Nanobody variants against a Bacillota pathogenicity island protein

Target, a pathogenicity island protein from Bacillota (possibly one domain): MSQVKSKFAEIPTHYDTKDVCRIVNIKQHMLYMKHGLFPVDMYYSKGLLVYVYDKAESEECYKKWCERTLE

Starting nanobody, numbered sequentially along the chain: QVQLQESGGGLVQAGGSLKLSCTASGLTDDLELMGWFRQIARKKREFVASISTVFGYTNYLDSVKGRFIISRDDAKNTLYLQMNSLKPEDTAVYYCAARNYIDAATDAEDYDYWGQGTQVTVSS

This is the structural model for those sequences.
């Protein structure tokens, strides 16, 4: 049996809300993770799963998503 | 709770320019995307432009690219739409909209907060 190290184990347990942005699009979230970007938090709100990402770390993927070039 | 108030609408001749403003008040810290929609009588609200409040990245309806410029003043919590080279088909009620999530959205149903609208009329 092999162990797999969770990526969430290295995510901070606390973050300043000014340092993050929030998405609800699951395809965008999945493409972020494909590129090695992982959320710092996830929570349920008003019928939606919200994915919380560090602003600075997510900017490049966000730009590509907006330009429809994130693959 | 967030309140959005548009201003700057009016009557303008074709080829002219107009600058719309939208001031956000209330619990505005969570607003991550703002945009403009327009509604021509008996049609669905049409996406015009959006801007992320964090990164400043913009998105435009193809028919307004190069003519309309969306911008934001963070210090005033105010969204702008500079409309240049106006055409009669730009005549509509323009709505300010805002969203708590940064992922791009062109559907009106994805926006959380709305202003009351401002009329823009372009005459020949």
């Amino acid at each position: 049996m092999s162990q797999v190290k969770s990526k969430f184990a290295e995510i901070p347990t606390h973050y300043d809300t000014k340092d993050v942005c929030r998405i609800v699009n699951i395809k965008q979230h999945m493409l972020y993770m494909k590129h090695g970007l992982f959320p710092v938090d996830m929570y349920y709100s008003k019928g939606l799963l919200v994915y919380v990402y560090d602003k600075a770390e997510s900017e490049e993927c966000y730009k590509k998503w907006c330009e429809r070039t994130l693959e | 709770q967030v309140q959005l108030q548009e201003s700057g609408g009016g009557l303008v001749q074709a080829g002219g320019s107009l600058k719309l403003s939208c001031t956000a008040s209330g619990l505005t810290d969570d607003l991550e995307l703002m945009g403009w929609f327009r509604q021509i009588a008996r049609k669905k609200r049409e996406f015009v432009a959006s801007i992320s409040t964090v990164f400043g990245y913009t998105n435009y309806l193809d028919s307004v690219k190069g003519r309309f410029i969306i911008s934001r003043d963070d210090a005033k919590n105010t969204l702008y739409l500079q409309m240049n080279s106006l055409k009669p088909e730009d005549t509509a009620v323009y709505y300010c909209a805002a969203r708590n999530y940064i992922d791009a959205a062109t559907d009106a149903e994805d926006y959380d907060y709305w202003g009351q609208g401002t009329q823009v009329t372009v005459s020949s």

All structures and effects on binding here are computed predictions, not measurements.

1. Is the interaction likely to be reinforced by V54E? The binder's V54, in CDR2, packs against target K55. Result: No, likely left as is. Glutamate keeps the packing and adds a salt bridge to K55, perhaps paying as much to shed water as the charge pair returns. The starting design stays.

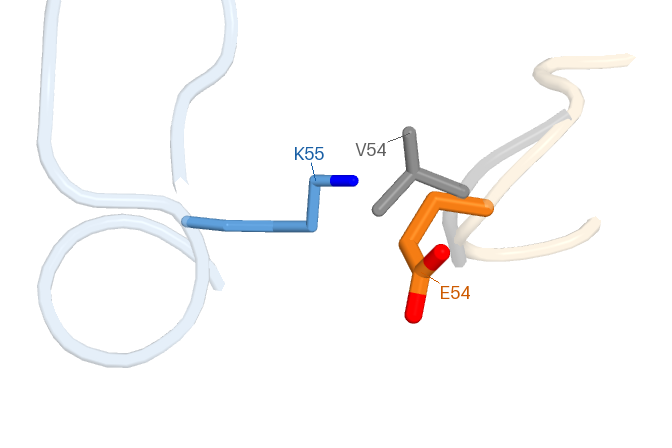
V54E beside target K55, with the old side chain gray, the new one orange and target residues blue. Only one of the repeated predictions is pictured each time, with dashes for its possible hydrogen bonds; the text follows the consensus of the predictions, so the two can differ.

2. Would you call E32N a gain or a loss for binding? In CDR1, E32 packs against target C21 and R22, hydrogen-bonding to the arginine's backbone and forming a salt bridge with its side chain. Result: A predicted loss. The variant cannot be placed reliably. Asparagine may be too short to reach the backbone of this target strand.

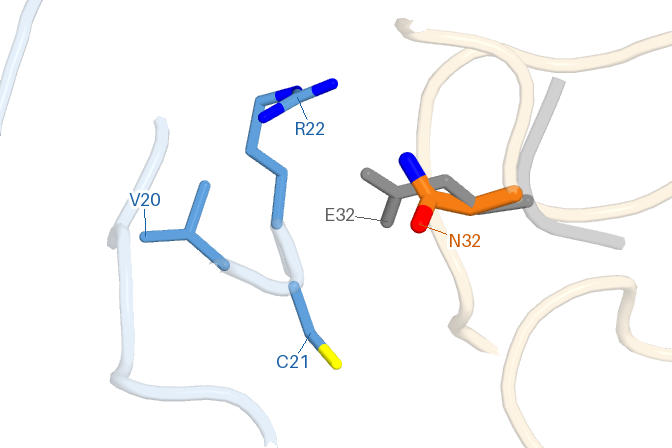
E32N with target V20, C21 and R22.

3. Does N100W outperform the best design so far? N100, in CDR3, only grazes target R22. Result: No, they are predicted to bind alike. W100 hydrogen-bonds to R22 through its backbone, but the large ring finds no steady partner, which may be why little changes. The mutation is not kept.

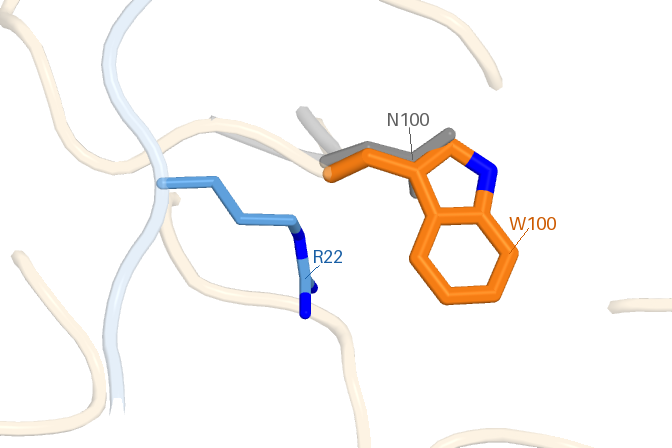
N100W next to target R22.

4. Is F55Y+Y57L+D103S likely to reinforce the interaction? In CDR2, F55 lies against target K55, E59 and Y62, and Y57 against Y62 and K63. In CDR3, D103 packs on target I23, V24 and N25 and hydrogen-bonds to the backbone of the last two. Result: No, likely undermined. No dependable pose emerges. Altered packing on the helix or serine's shorter reach could be responsible.

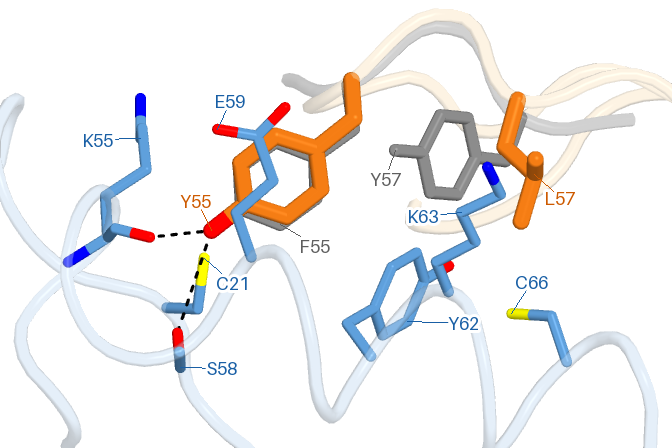
F55Y and Y57L near target K55, E59, Y62 and K63.

5. Is R99K+Y101S+D103N a gain or a loss? In CDR3, R99 brushes target V24, Y101 rests on target R22, V24 and V50, and D103 bonds to the target backbone at V24 and N25. Result: A large predicted loss, with the binder's position uncertain. Serine cannot cover a greasy patch as tyrosine does, and asparagine lacks aspartate's charge, but their effects cannot be separated.

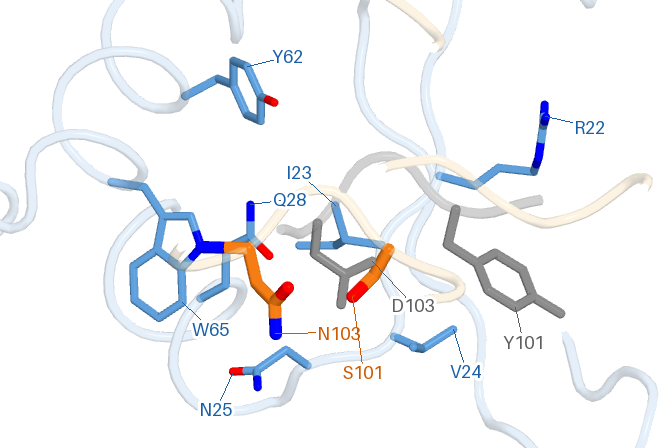
D103N and Y101S near target R22, I23, V24 and N25.

6. Does E32Q outperform the best design so far? The binder's E32 packs on target C21 and R22, with a salt bridge and a hydrogen bond to R22. Result: Yes, it is predicted to bind better. Q32 gives up the salt bridge, keeps the packing and hydrogen-bonds to the backbone of both target V20 and R22. Binder N100 also gains a backbone bond to R22. Glutamine has glutamate's reach but can donate as well as accept hydrogen bonds, which probably suits an exposed strand edge. E32Q is carried forward.

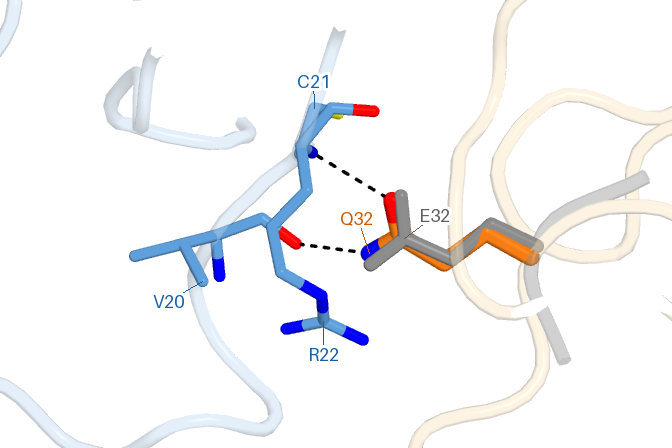
E32Q with target V20, C21 and R22.

7. Is the interaction likely to be reinforced by D103E? The binder's D103 now packs on target I23 and V24 and bonds to the backbone of V24 and N25. Result: No, likely undermined. Glutamate keeps these contacts and adds packing on N25, so the contacts do not explain the decline. Its longer, more flexible side chain may be costlier to hold in place.

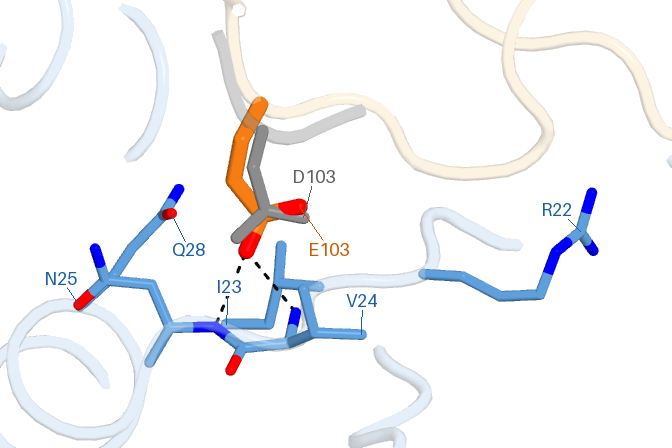
D103E beside target I23, V24 and N25.

8. In your view, is D30T a gain or a loss? In CDR1, D30 meets target R22 through a backbone hydrogen bond and a salt bridge. Result: Seemingly neither; a predicted wash. Threonine keeps the backbone bond and loses the salt bridge, suggesting that this charge pair adds little. D30 stays.

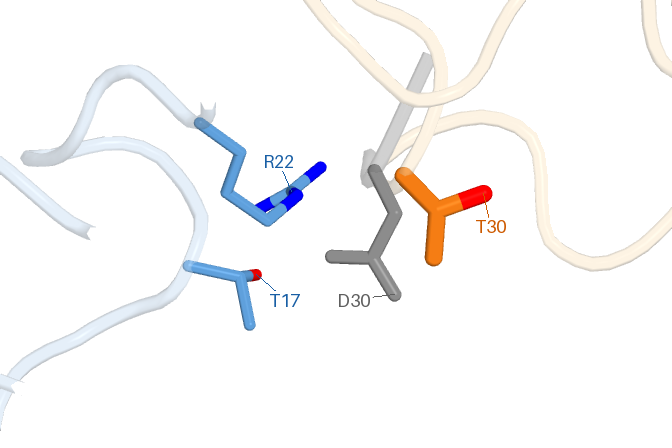
D30T with target T17 and R22.

9. Does Q32D outperform the best design so far? The binder's Q32 bonds to the backbone of target V20 and R22 and packs on C21 and R22. Result: No, it is predicted to bind far worse, with no clear pose. Aspartate is short, like the asparagine tried earlier, and cannot donate a hydrogen bond. Negative charge apparently does not make up for lost reach.

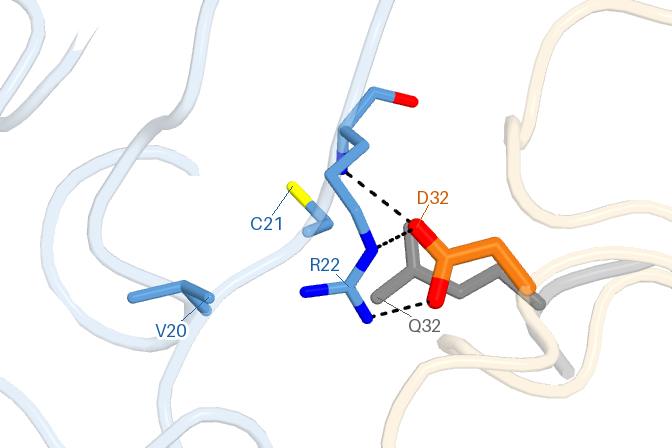
Q32D with target V20, C21 and R22.

10. Is Q32W likely to reinforce the interaction? It replaces the binder's glutamine that pairs with the target backbone at V20 and R22. Result: No, likely undermined severely. The binder finds no convincing placement. A rigid, bulky ring probably crowds the strand and cannot reproduce the amide's hydrogen bonds.

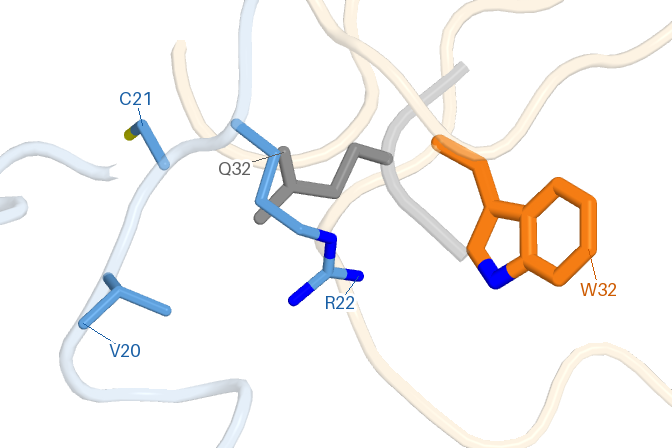
Q32W with target V20, C21 and R22.

11. Would S52A+Y57H+I102A be a gain or a loss? In CDR2, S52 touches target Y62, and Y57 touches Y62 and C66. In CDR3, I102 packs on target C21 and Y62 and pairs backbone to backbone with R22. Result: A predicted gain. A52 and H57 keep their predecessors' contacts. A102 loses C21, keeps the others and adds a backbone hydrogen bond to Y62. Binder V54 trades packing on target K55 for a backbone bond. Smaller side chains may let the loops settle closer, though no single mutation can be credited. All three are carried forward.

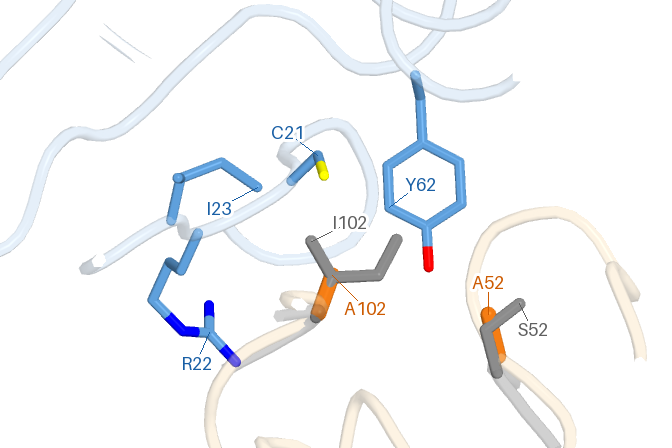
I102A and S52A near target C21, R22 and Y62.

12. Does D30G+F55L+N100D outperform the best design so far? The binder's D30 and N100 bond to target R22 through their backbones, D30 adding a salt bridge, while F55 packs on target C21, K55, E59 and Y62. Result: No, it is predicted to underperform. The backbone bonds persist and L55 touches the same residues. G30 loses its salt bridge, D100 gains one with target K46, and binder V54 packs on K55 again. These contacts give no clear explanation; leucine may fill the site less well, or glycine may loosen CDR1.

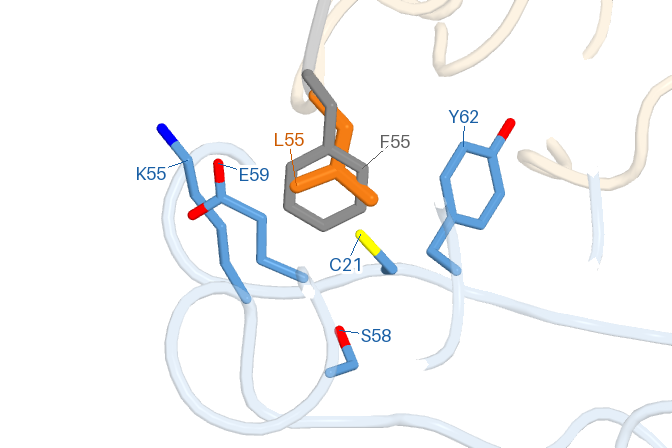
F55L among target C21, K55, E59 and Y62.

13. Is the interaction likely to be reinforced by Y101L+A102E+Y113T? In CDR3, Y101 covers target R22, V24, L48 and V50, A102 bonds to target R22 and Y62, and Y113 skims target K46. Result: No, likely undermined badly, and the pose is unresolved. Plausible causes are losing the broad ring at 101 and pushing a charge into the close quarters at 102.

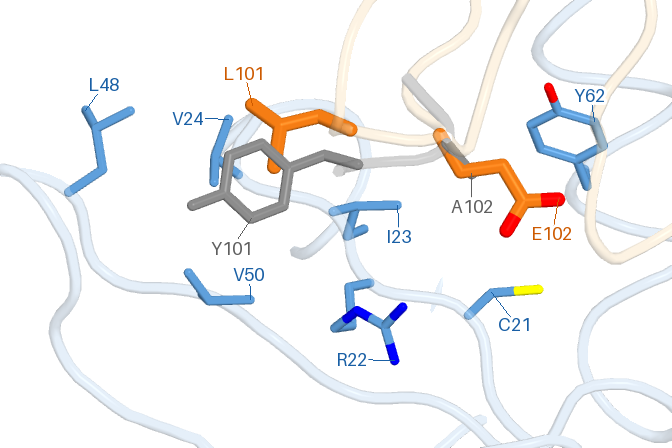
A102E and Y101L near target R22, V24, L48, V50 and Y62.

14. Would you call Q32E+H57V+D103V a gain or a loss? The binder's Q32 bonds to the target backbone at V20 and R22, and D103 at V24 and N25, while H57 packs on target Y62 and C66. Result: A large predicted loss, without a trustworthy pose. Q32E undoes an earlier improvement and valine's side chain cannot hydrogen-bond, so both backbone anchors may suffer together.

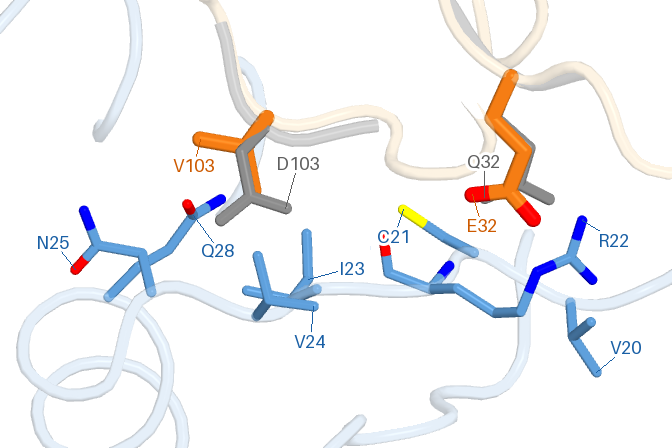
D103V and Q32E, laid onto the earlier design's pose, along target V20 to N25.

15. Does V54F+F55W+Y101N outperform the best design so far? The binder's V54 bonds through its backbone to target K55, F55 sits between target C21 and the helix, and Y101 covers the patch around target V24. Result: No, it is predicted to fall far behind, and its placement is uncertain. Larger rings may crowd the helix, while asparagine would leave the nonpolar patch poorly covered.

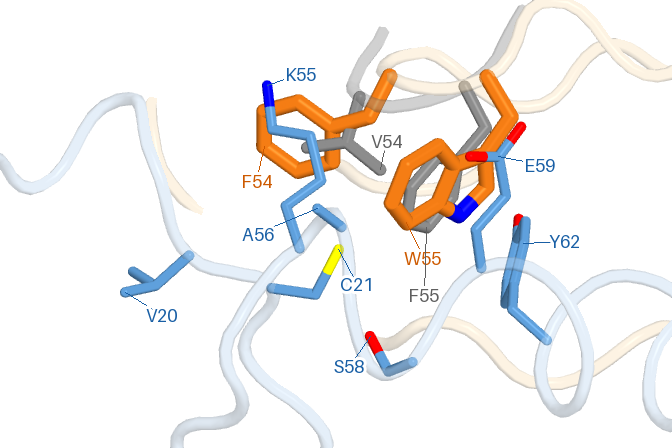
F55W and V54F near target C21, K55, E59 and Y62.

16. Is D30A+V54F+D103M likely to reinforce the interaction? The binder's D30 engages target R22, V54 engages target K55, and D103 bonds to the target backbone at V24 and N25. Result: No, likely undermined greatly. No reliable arrangement is found. Since D30T was tolerated, suspicion falls more on the bulk at 54 or on methionine, a poor substitute for a carboxylate.

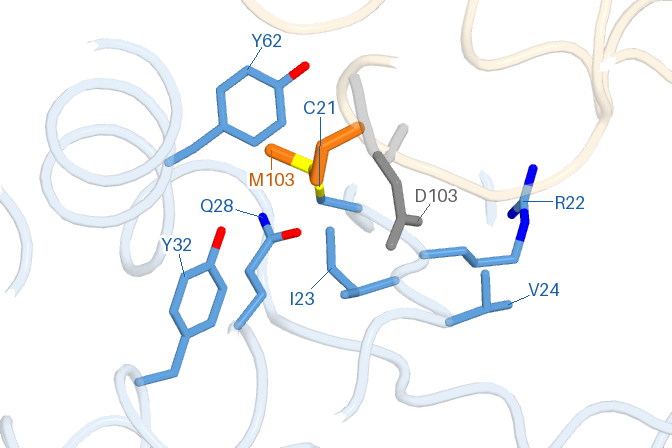
D103M, laid onto the earlier design's pose, near target I23, V24 and Q28.

17. Is N100W+A104L+A108P a gain or a loss? In CDR3, N100 bonds through its backbone to target R22, A104 just reaches target Y62, and A108 makes no lasting target contact. Result: A predicted gain. W100 keeps the backbone bond, L104 packs on target C66, and P108 stays off the interface. Binder D30 loses its salt bridge to R22. Leucine may add useful nonpolar contact and proline may stiffen the loop. N100W alone was neutral in the starting design, but the credit here cannot be divided. All three are carried forward.

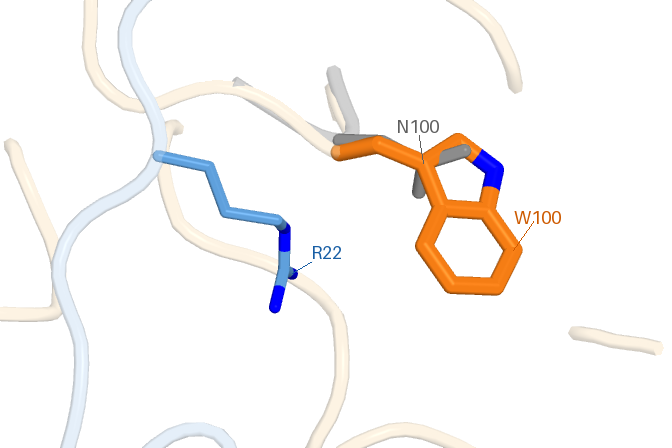
N100W next to target R22.

18. Does L31D+R99K+D103H outperform the best design so far? The binder's L31 and R99 only lightly touch target R22 and V24, respectively, while D103 bonds to the target backbone at V24 and N25. Result: No, it is predicted to bind far worse, with no settled pose. Histidine probably cannot copy aspartate's compact grip, though the other mutations could also disturb the loops.

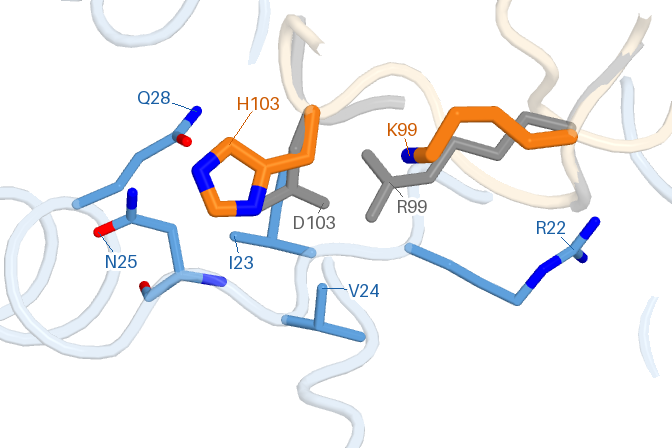
D103H and R99K, laid onto the earlier design's pose, near target I23, V24 and N25.

19. Is the interaction likely to be reinforced by Q32E+A52S+W100N, which restores starting residues? The binder's Q32 bonds to target V20 and R22, A52 packs on target Y62, and W100 bonds through its backbone to R22. Result: No, likely undermined sharply. E32 loses the V20 bond, N100 merely brushes target R22 and K46, and S52 still touches Y62. Binder E32 and D30 regain salt bridges to R22, D30 packs on it, and V54 reaches target C21. Although the mutations are not separated, this suggests that backbone hydrogen bonds matter more here than charge pairs.

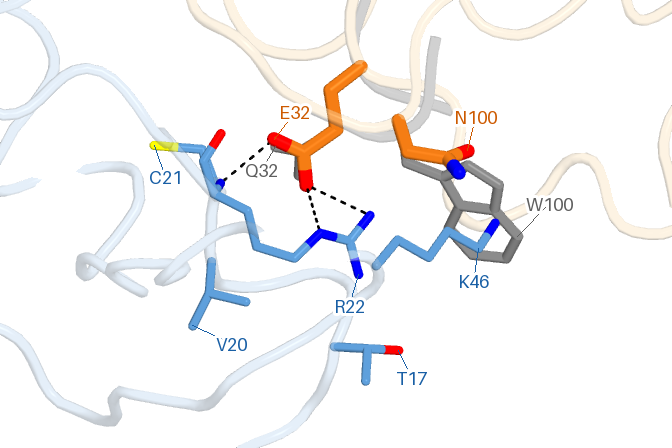
Q32E and W100N near target V20, C21, R22 and K46.

The best design overall is variant 17, carrying E32Q+S52A+Y57H+N100W+I102A+A104L+A108P. It is predicted to bind far better than the start, with moderate confidence in its modelled interface.

Final sequence: QVQLQESGGGLVQAGGSLKLSCTASGLTDDLQLMGWFRQIARKKREFVASIATVFGHTNYLDSVKGRFIISRDDAKNTLYLQMNSLKPEDTAVYYCAARWYADLATDPEDYDYWGQGTQVTVSS

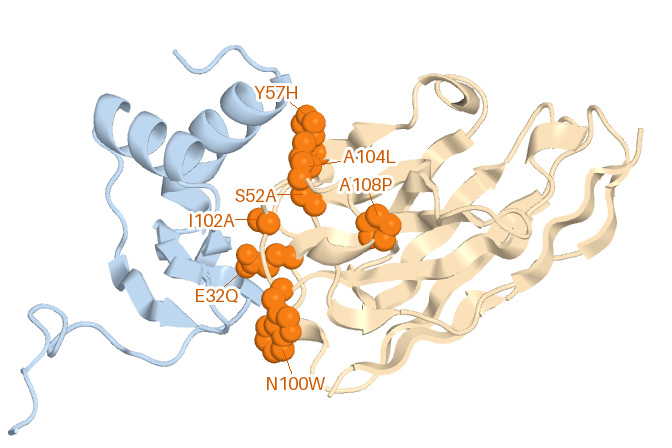
The final complex, with the target pale blue, the binder pale orange and side chains that differ from the start as orange spheres.

What does this target want from a binder? The predictions favor hydrogen bonding along the target's V20 to N25 stretch. Glutamine at binder position 32 and aspartate at 103 reach the target backbone, while the binder's own backbone at 30, 100 and 102 engages R22. Around these anchors they favor a broad aromatic at 101 over target V24, L48 and V50, and phenylalanine at 55 between target C21 and the helix. Alanine at 52 and 102 near target Y62, and histidine at 57 and leucine at 104 against C66, also fit, though this evidence comes only from combined mutations.

The predictions argue against shorter or much bulkier side chains at 32 and against replacing D103, even with glutamate. Variants that shrank Y101 or put phenylalanine at 54 also fared badly, always alongside other changes. Salt bridges to target R22 or K55 offer little predicted benefit and are not worth the loss of a backbone hydrogen bond.